# Substitutions in a nanobody against an ArsR family regulator

The target is an ArsR family transcriptional regulator from Planctomycetota.

Target sequence: MSRLDALLVPELFRALSDETRLRLLACLAKCARSCSVSEIGECCDVDLSVVSRHLAILEAAGIVGLERQGRSRLYHVRFEHVSGALRGLADALDECASNGSGGCCAEGCCA

Starting nanobody, numbered sequentially rather than by an antibody scheme: QVQLVESGGGLVQPGRSLRLSCAASGYTGIPLIMAWYRQAPGKQRELVASIASLGTTVYADSVKGRFTISRDNGKNTVYLQMNSLKPEDTAVYYCNVLHLDYWGQGTQVTVSS

The two are predicted to dock like this:
């Protein structure tokens, strides 16, 4: 099994394939701390029910984390998880390209 | 701060089954991808199976049809059901949140007559 196969999962790409979710993710990533739904909605000029729905999708996919602080729900980007997955994909693709046709089909899938 | 504790290993005869568990502590929420690796003596650690947050699984060809990875997001636990075990499956098994560099001590699986 190649690392490329393990990282090319639809959960990652579905989570990132929505314009509003990308805007919210960018806003949240720029927030240096965990932020509430209302703080994010204010930053992105997006209705709070929409913000809440999309953050729940990102959280279920593992892109953002949710923590409770008293009665507040605070979201943060799981930077290590997201950047690590994207970097791993780039590395796996580079390995295929560097090793020629044989490298990308180590288990014979391109025979 | 994240700790991964593998359990369920042992010495078994060929053809038998084992179920490995991995409990994550210091980690909250749903990891995007969790995985099992194994390392036999004198060999590099290899990826055995992975499971993504909504259930997409990938298996190494050598274990396909025999091993099943599963996860319980409510308990931050990942499992590896290993059926029809062979001597070639002998290794230390590690769980991991894929692409993060956190490793526990692993759990030894030995398949021998």
């Amino acid at each position: 099994m190649s690392r490329l196969d393990a990282l090319l999962v639809p959960e990652l790409f579905r989570a990132l394939s929505d314009e509003t979710r990308l805007r919210l993710l960018a806003c949240l990533a720029k927030c240096a701390r965990s932020c509430s739904v209302s703080e994010i909605g204010e930053c992105c000029d997006v209705d709070l029910s929409v913000v809440s729905r999309h953050l729940a999708i990102l959280e279920a996919a593992g892109i953002v984390g949710l923590e409770r602080q008293g009665r507040s729900r605070l979201y943060h980007v799981r930077f290590e998880h997201v950047s690590g997955a994207l970097r791993g994909l780039a590395d796996a693709l580079d390995e295929c390209a560097s090793n020629g046709s044989g490298g990308c089909c180590a288990e014979g899938c391109c025979a | 701060q994240v700790q991964l504790v593998e359990s369920g290993g042992g010495l078994v005869q060929p053809g038998r089954s084992l179920r490995l568990s991995c409990a994550a502590s210091g980690y909250t929420g749903i990891p995007l991808i969790m995985a099992w690796y194994r390392q036999a003596p004198g060999k590099q650690r290899e990826l055995v199976a992975s499971i993504a947050s909504l259930g997409t699984t990938v298996y190494a060809d050598s274990v396909k049809g025999r091993f099943t990875i599963s996860r319980d997001n409510g308990k931050n636990t990942v499992y590896l059901q290993m059926n029809s075990l062979k001597p070639e499956d002998t290794a230390v098994y590690y769980c991991n949140v894929l692409h993060l560099d956190y490793w526990g001590q692993g759990t030894q699986v030995t398949v021998s007559s």

All structures and outcomes described here are computational predictions, assessed at the binding interface rather than measured.

1. S53F replaces a serine in the binder's CDR2 that rests against target A61 and hydrogen-bonds to its backbone. With this substitution, the target is predicted to find the binder a far looser partner. The variant cannot be placed reliably on the target. Phenylalanine lacks the hydroxyl and is probably too bulky for the site.

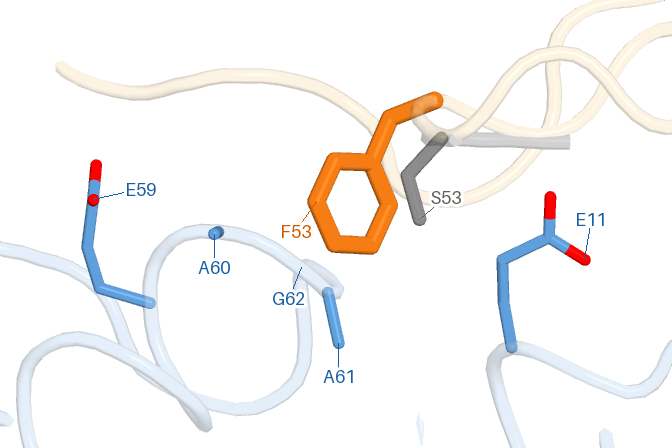
S53F is overlaid on the earlier pose, with the old side chain gray, the new one orange, and target E11 and E59 to G62 blue. Here and below, any dashes link polar atoms that lie close in one sampled model; the description keeps to bonds found in a majority of the models.

2. Y27D replaces a CDR1 tyrosine that hydrogen-bonds to target R78 and H81 and lies against the latter. The variant is predicted to bind more strongly than the starting design and becomes the running best. D27 has no lasting contact, and binder T28 loses its backbone bond to R78. However, binder L54 now meets target A60, while binder L98 and H99 gain hydrogen bonds to target R3 and H81, respectively. Removing the ring may let the other loops settle closer.

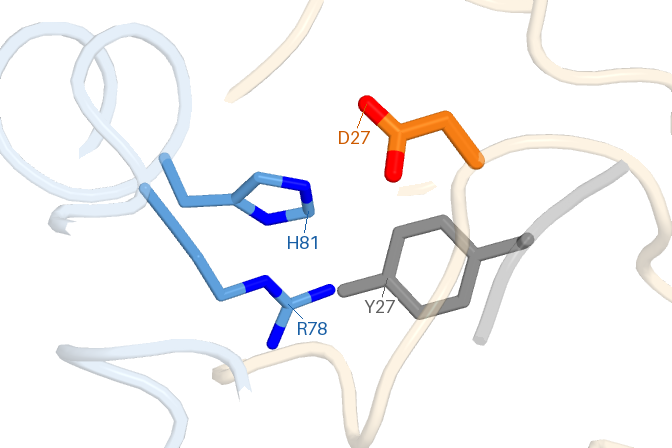
Y27D is shown with target R78 and H81.

3. S50Y enlarges a CDR2 serine that only grazes target M1 and A6. Grafting it onto the running best greatly loosens the modelled grip. The tyrosine presses against both residues, but binder A52, T56 and V58 lose their packing against target E11, P10 and D5, respectively. The ring probably props CDR2 away from the target.

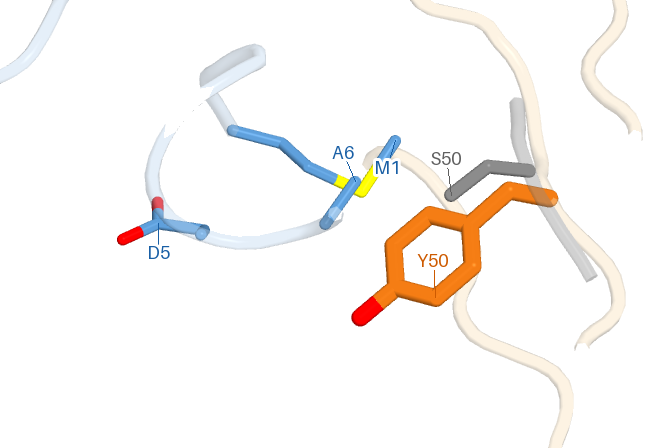
S50Y is shown with target M1, D5 and A6.

4. V58L lengthens a CDR2 valine that sits against target M1 and D5. Predicted binding is preserved, and the substitution is not kept. Leucine retains both contacts and reaches target A6, but the extra nonpolar contact apparently adds little.

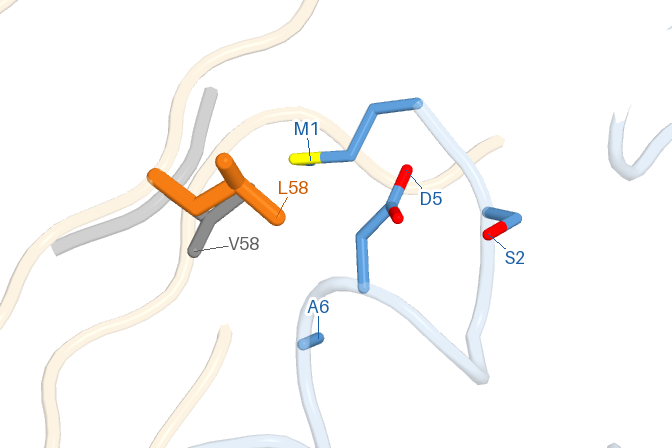
V58L is shown with target M1, S2, D5 and A6.

5. G55K adds a side chain to a CDR2 glycine whose backbone hydrogen-bonds to target E11. The likely effect is that binding gets neither stronger nor weaker, so glycine stays. The backbone bond persists, and the lysine forms no salt bridge with E11, which may explain why its charge brings no benefit.

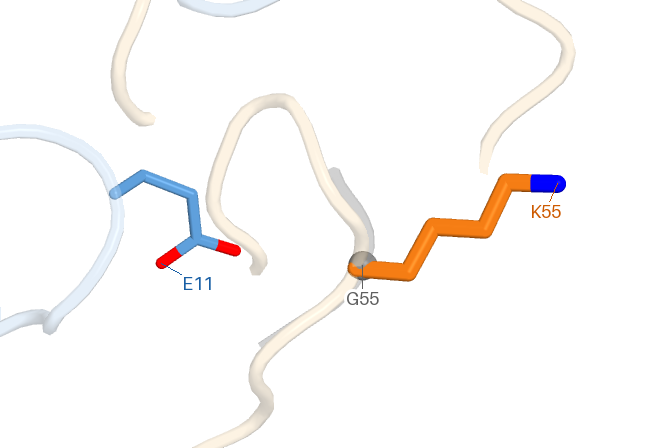
G55K is shown with target E11.

6. Y59R and L100T change a CDR2 tyrosine that brushes target M1 and a CDR3 leucine that lies against target E80 and H81. With both engineered in, the target is expected to find the binder a far looser partner. R59 remains peripheral, and T100 hardly reaches the leucine's partners. Binder H99 loses its hold on H81, and binder L98 its bond to target R3, despite new contacts elsewhere. Lost CDR3 packing is a plausible cause, although the substitutions are not separated.

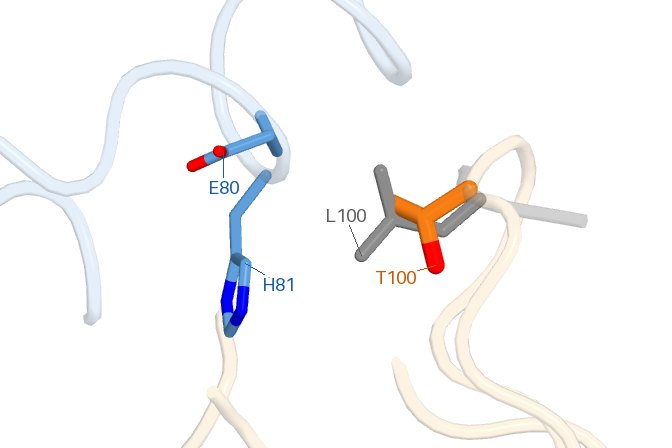
L100T is shown with target E80 and H81.

7. S50T and S53D alter two CDR2 serines, the first grazing target M1 and A6, the second bonded to the backbone of target A61. The variant is predicted to bind far less strongly than the running best. No dependable binding arrangement emerges. Aspartate may be unable to replace serine as a hydrogen-bond donor, but the threonine could also contribute.

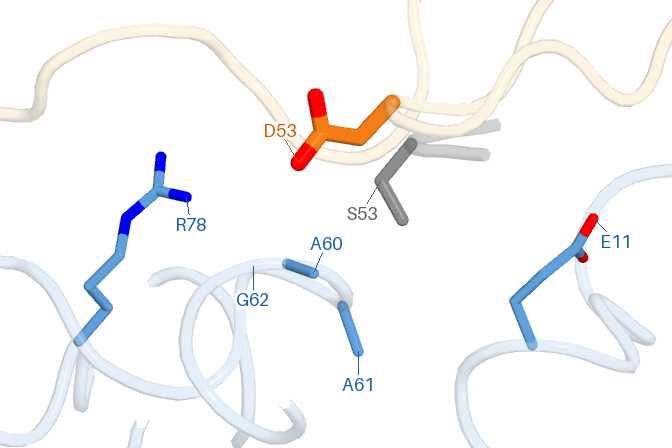
S53D is shown with target E11, A60, A61, G62 and R78.

8. I30P and L100F replace a CDR1 isoleucine whose backbone bonds to target R78 and the CDR3 leucine against target E80 and H81. Grafting them onto the running best leaves its computed grip about unchanged, and neither is kept. Both new residues maintain those contacts, with gains and losses elsewhere. Binder position 100 thus seems to accept another large hydrophobic side chain.

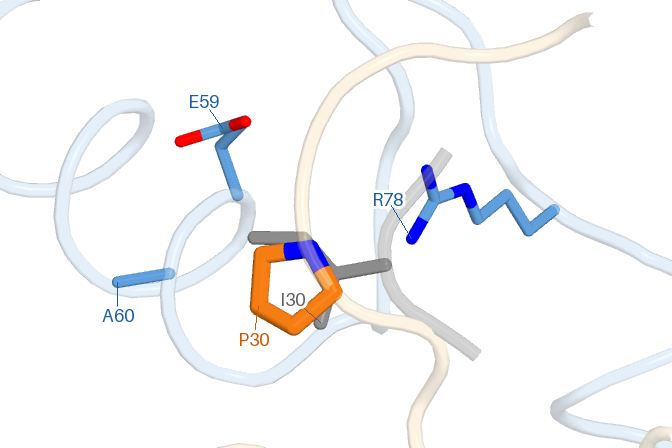
I30P is shown with target E59, A60 and R78.

9. V58K and H99G replace the CDR2 valine against target M1 and D5 and a CDR3 histidine that bonds to target H81 and contacts H81 and A85. Predicted binding is improved, and both substitutions enter the running best. K58 still lies against M1 and hydrogen-bonds to the backbone of target D5 and L8. G99 makes only glancing contact, and binder L98 loses its bond to target R3. Lysine's amine plausibly suits the backbone carbonyls at the end of a target helix, but neither substitution can be credited alone.

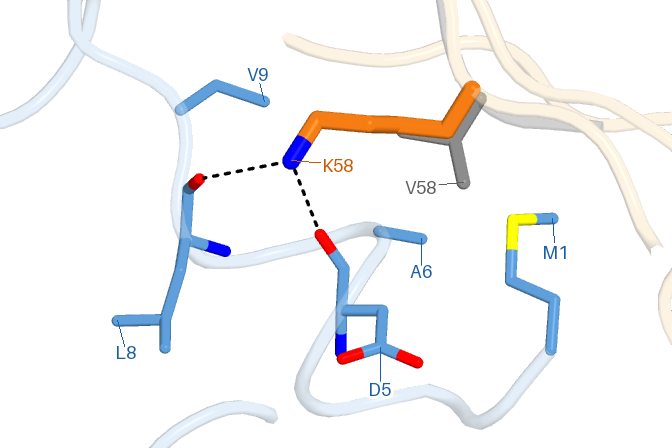
V58K is shown with target M1, D5, A6, L8 and V9.

10. G29Q and L32R change a CDR1 glycine whose backbone bonds to target R78 and a nearby binder leucine that rests on target L12. The expected effect is that binding gets far weaker. The complex is too uncertain to assign contacts. A charge at a hydrophobic contact, the loss of glycine's flexibility, or both could be responsible.

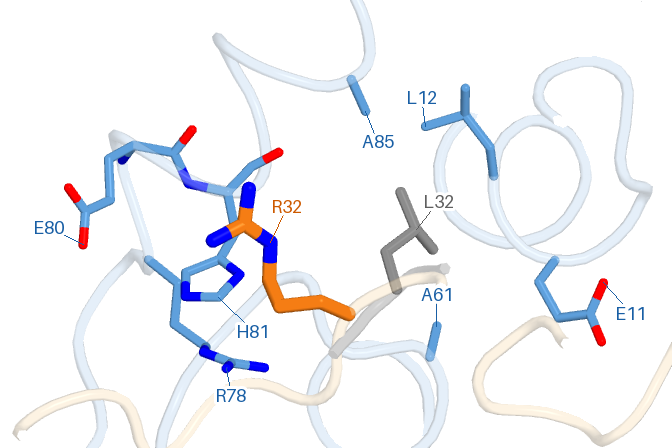
L32R is overlaid on the earlier pose, with target residues including E11, L12, R78 and H81.

11. P31I replaces a CDR1 proline that lightly touches target R78. With this substitution, the target is predicted to find the binder a tighter partner, and the variant becomes the running best. I31 itself only skims target R78 and H81. However, the backbone of binder D27 now bonds to R78, binder I30 meets target A60, and binder L100 reaches target G84. The benefit appears indirect, perhaps from releasing proline's constraint on the loop.

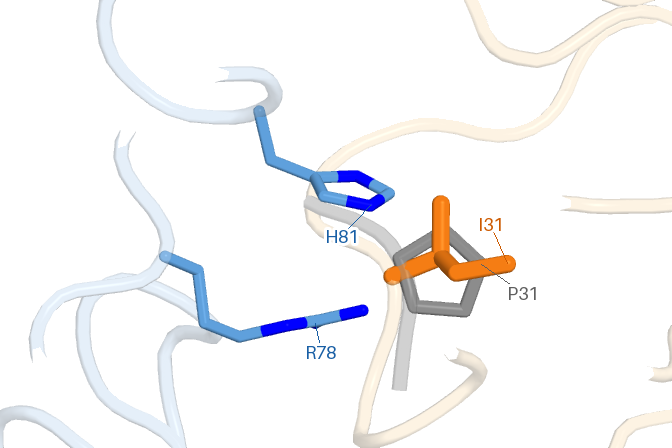
P31I is shown with target R78 and H81.

12. T57A trims a CDR2 threonine with no persistent target contact. The variant is computed to bind about as strongly as the running best and is not adopted. Alanine also stays clear of the target, suggesting that this side chain matters little.

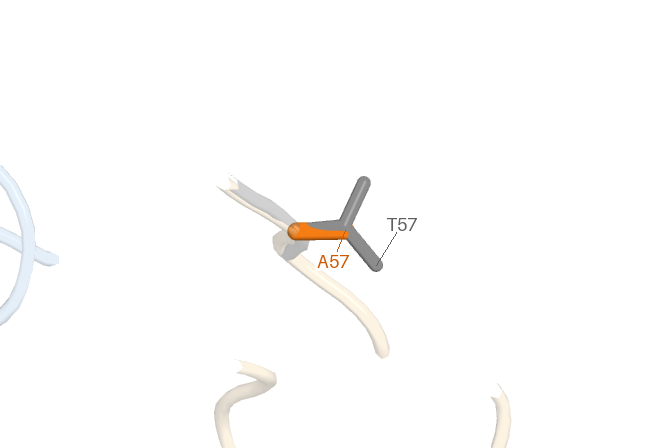
T57A is shown with no target residue near enough to draw.

13. Y59L and D101N change the CDR2 tyrosine that brushes target M1 and a CDR3 aspartate with no stable partner on the target. Grafting them onto the running best leaves its predicted grip essentially unchanged, and neither is retained. L59 still only brushes M1 and N101 remains unengaged, consistent with both positions being peripheral.

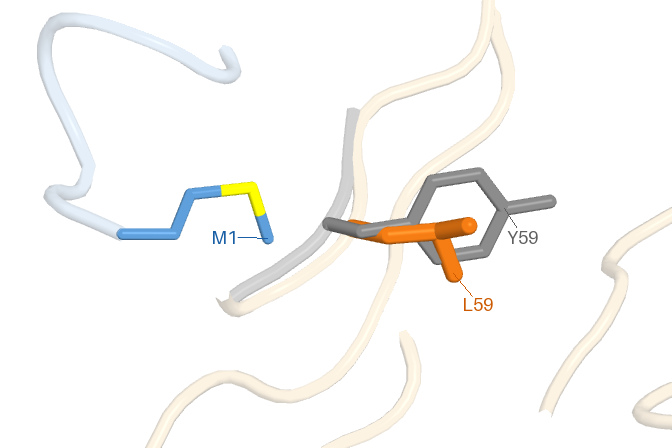
Y59L is shown with target M1.

14. T28D and T57A replace a CDR1 threonine that grazes target R78 and the unengaged CDR2 threonine. Modelled binding is preserved, and the running best stands. D28 hydrogen-bonds to target H76, while A57 gains no contact. Binder D27 exchanges its backbone bond to R78 for a bond to target H81, so the changes may offset one another.

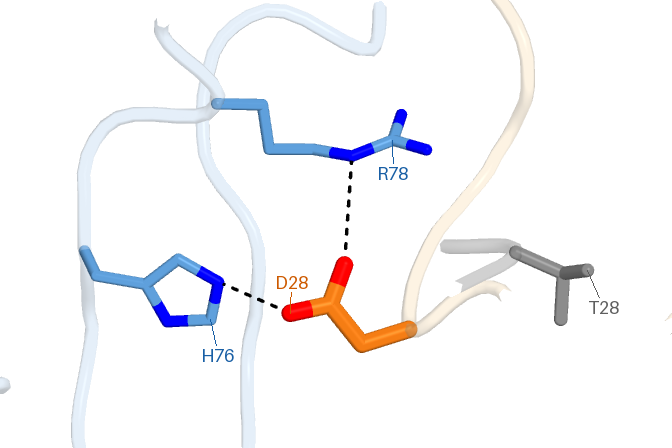
T28D is shown with target H76 and R78, the old binder overlaid on the new pose.

15. D101N alone neutralizes the CDR3 aspartate that lacks a steady target contact. Binding is expected to get neither stronger nor weaker, so aspartate stays. Asparagine also finds no partner, suggesting that charge here is unimportant to the interface.

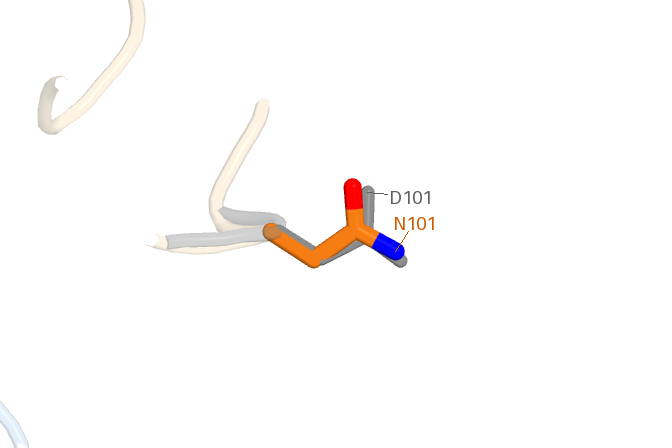
D101N is shown with no target residue near enough to draw.

16. T28D alone puts an acid in place of the CDR1 threonine that grazes target R78. The target is predicted to find this binder an essentially unchanged partner, and the substitution is not kept. D28 forms a salt bridge with R78, but binder D27 again loses its backbone bond to that arginine. One polar contact apparently just replaces another.

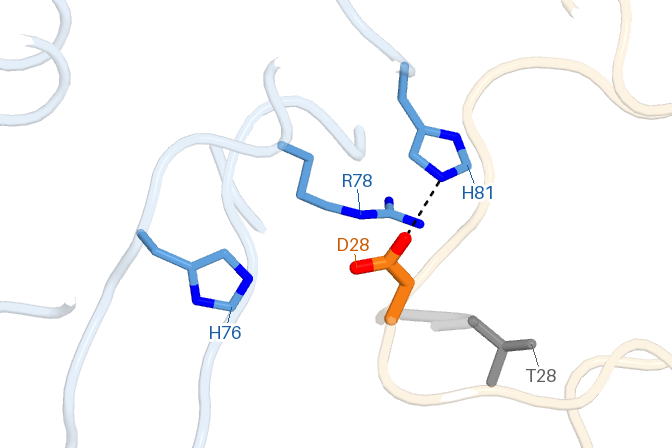
T28D is shown with target H76, R78 and H81.

17. L100N replaces the CDR3 leucine lying against target E80, H81 and G84. The variant is predicted to bind less strongly than the running best. Asparagine hydrogen-bonds to the backbone of E80 but loses the packing. Together with the threonine and phenylalanine variants, this suggests that this face of the target helix favors broad nonpolar contact.

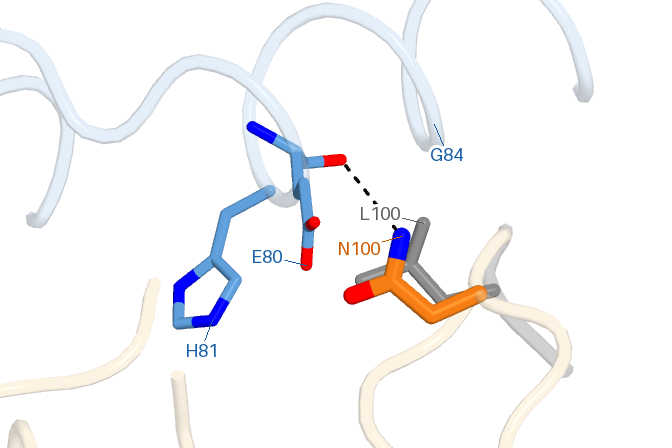
L100N is shown with target E80, H81 and G84.

18. G29T and S53Y replace the CDR1 glycine, now only skimming target R78, and the CDR2 serine bonded to target A61. Grafting them onto the running best greatly loosens the predicted grip. The variant has no reliable placement on the target. Tyrosine probably crowds the site, as inferred for S53F, although G29T may share responsibility.

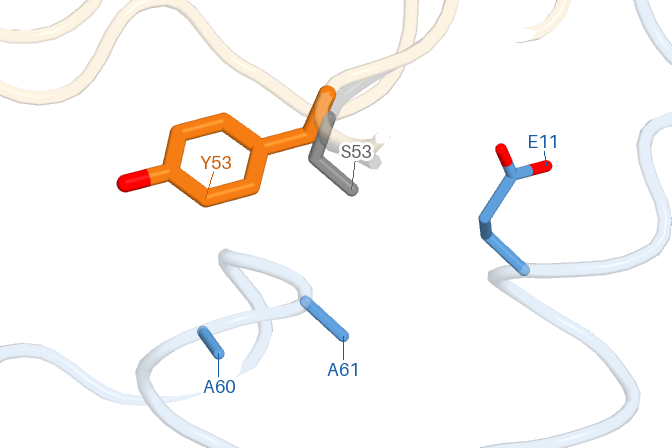
S53Y is shown with target E11, A60 and A61.

The overall best design is variant 11, which carries Y27D, P31I, V58K and H99G. Its interface is modelled with confidence, and its predicted binding is far better than that of the starting design.

Final sequence: QVQLVESGGGLVQPGRSLRLSCAASGDTGIILIMAWYRQAPGKQRELVASIASLGTTKYADSVKGRFTISRDNGKNTVYLQMNSLKPEDTAVYYCNVLGLDYWGQGTQVTVSS

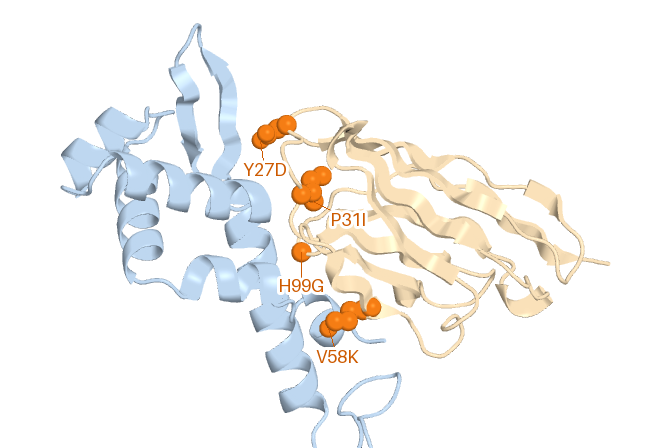
The final complex is shown with the target pale blue, the binder pale orange, and the side chains that differ from the start as orange spheres.

The predictions favor a binder that covers the target's N-terminal segment, M1 to L12, with nonpolar side chains, here binder L32, I33, L47, A52 and L98. In CDR2, the backbone of residues 54 to 56 and the T56 hydroxyl hold target E11, while a small hydrogen-bonding serine at 53 suits target A61. Lysine at binder position 58, favored together with glycine at 99, reaches the backbone of target D5 and L8. Binder position 100 prefers a large hydrophobic side chain against target E80, H81 and G84, with binder Y102 also engaging E80. CDR1 holds target R78 through its backbone and fares better with aspartate than tyrosine at 27, and with isoleucine than proline at 31.

The predictions disfavor aromatic bulk at binder positions 50 and 53 and small polar residues at 100. Aspartate at 53, arginine at 32 and replacements for G29 are also suspect, though each appears only in a paired substitution. The changes tried at 28, 55, 57 and 101 bring no predicted gain, even when they add a salt bridge.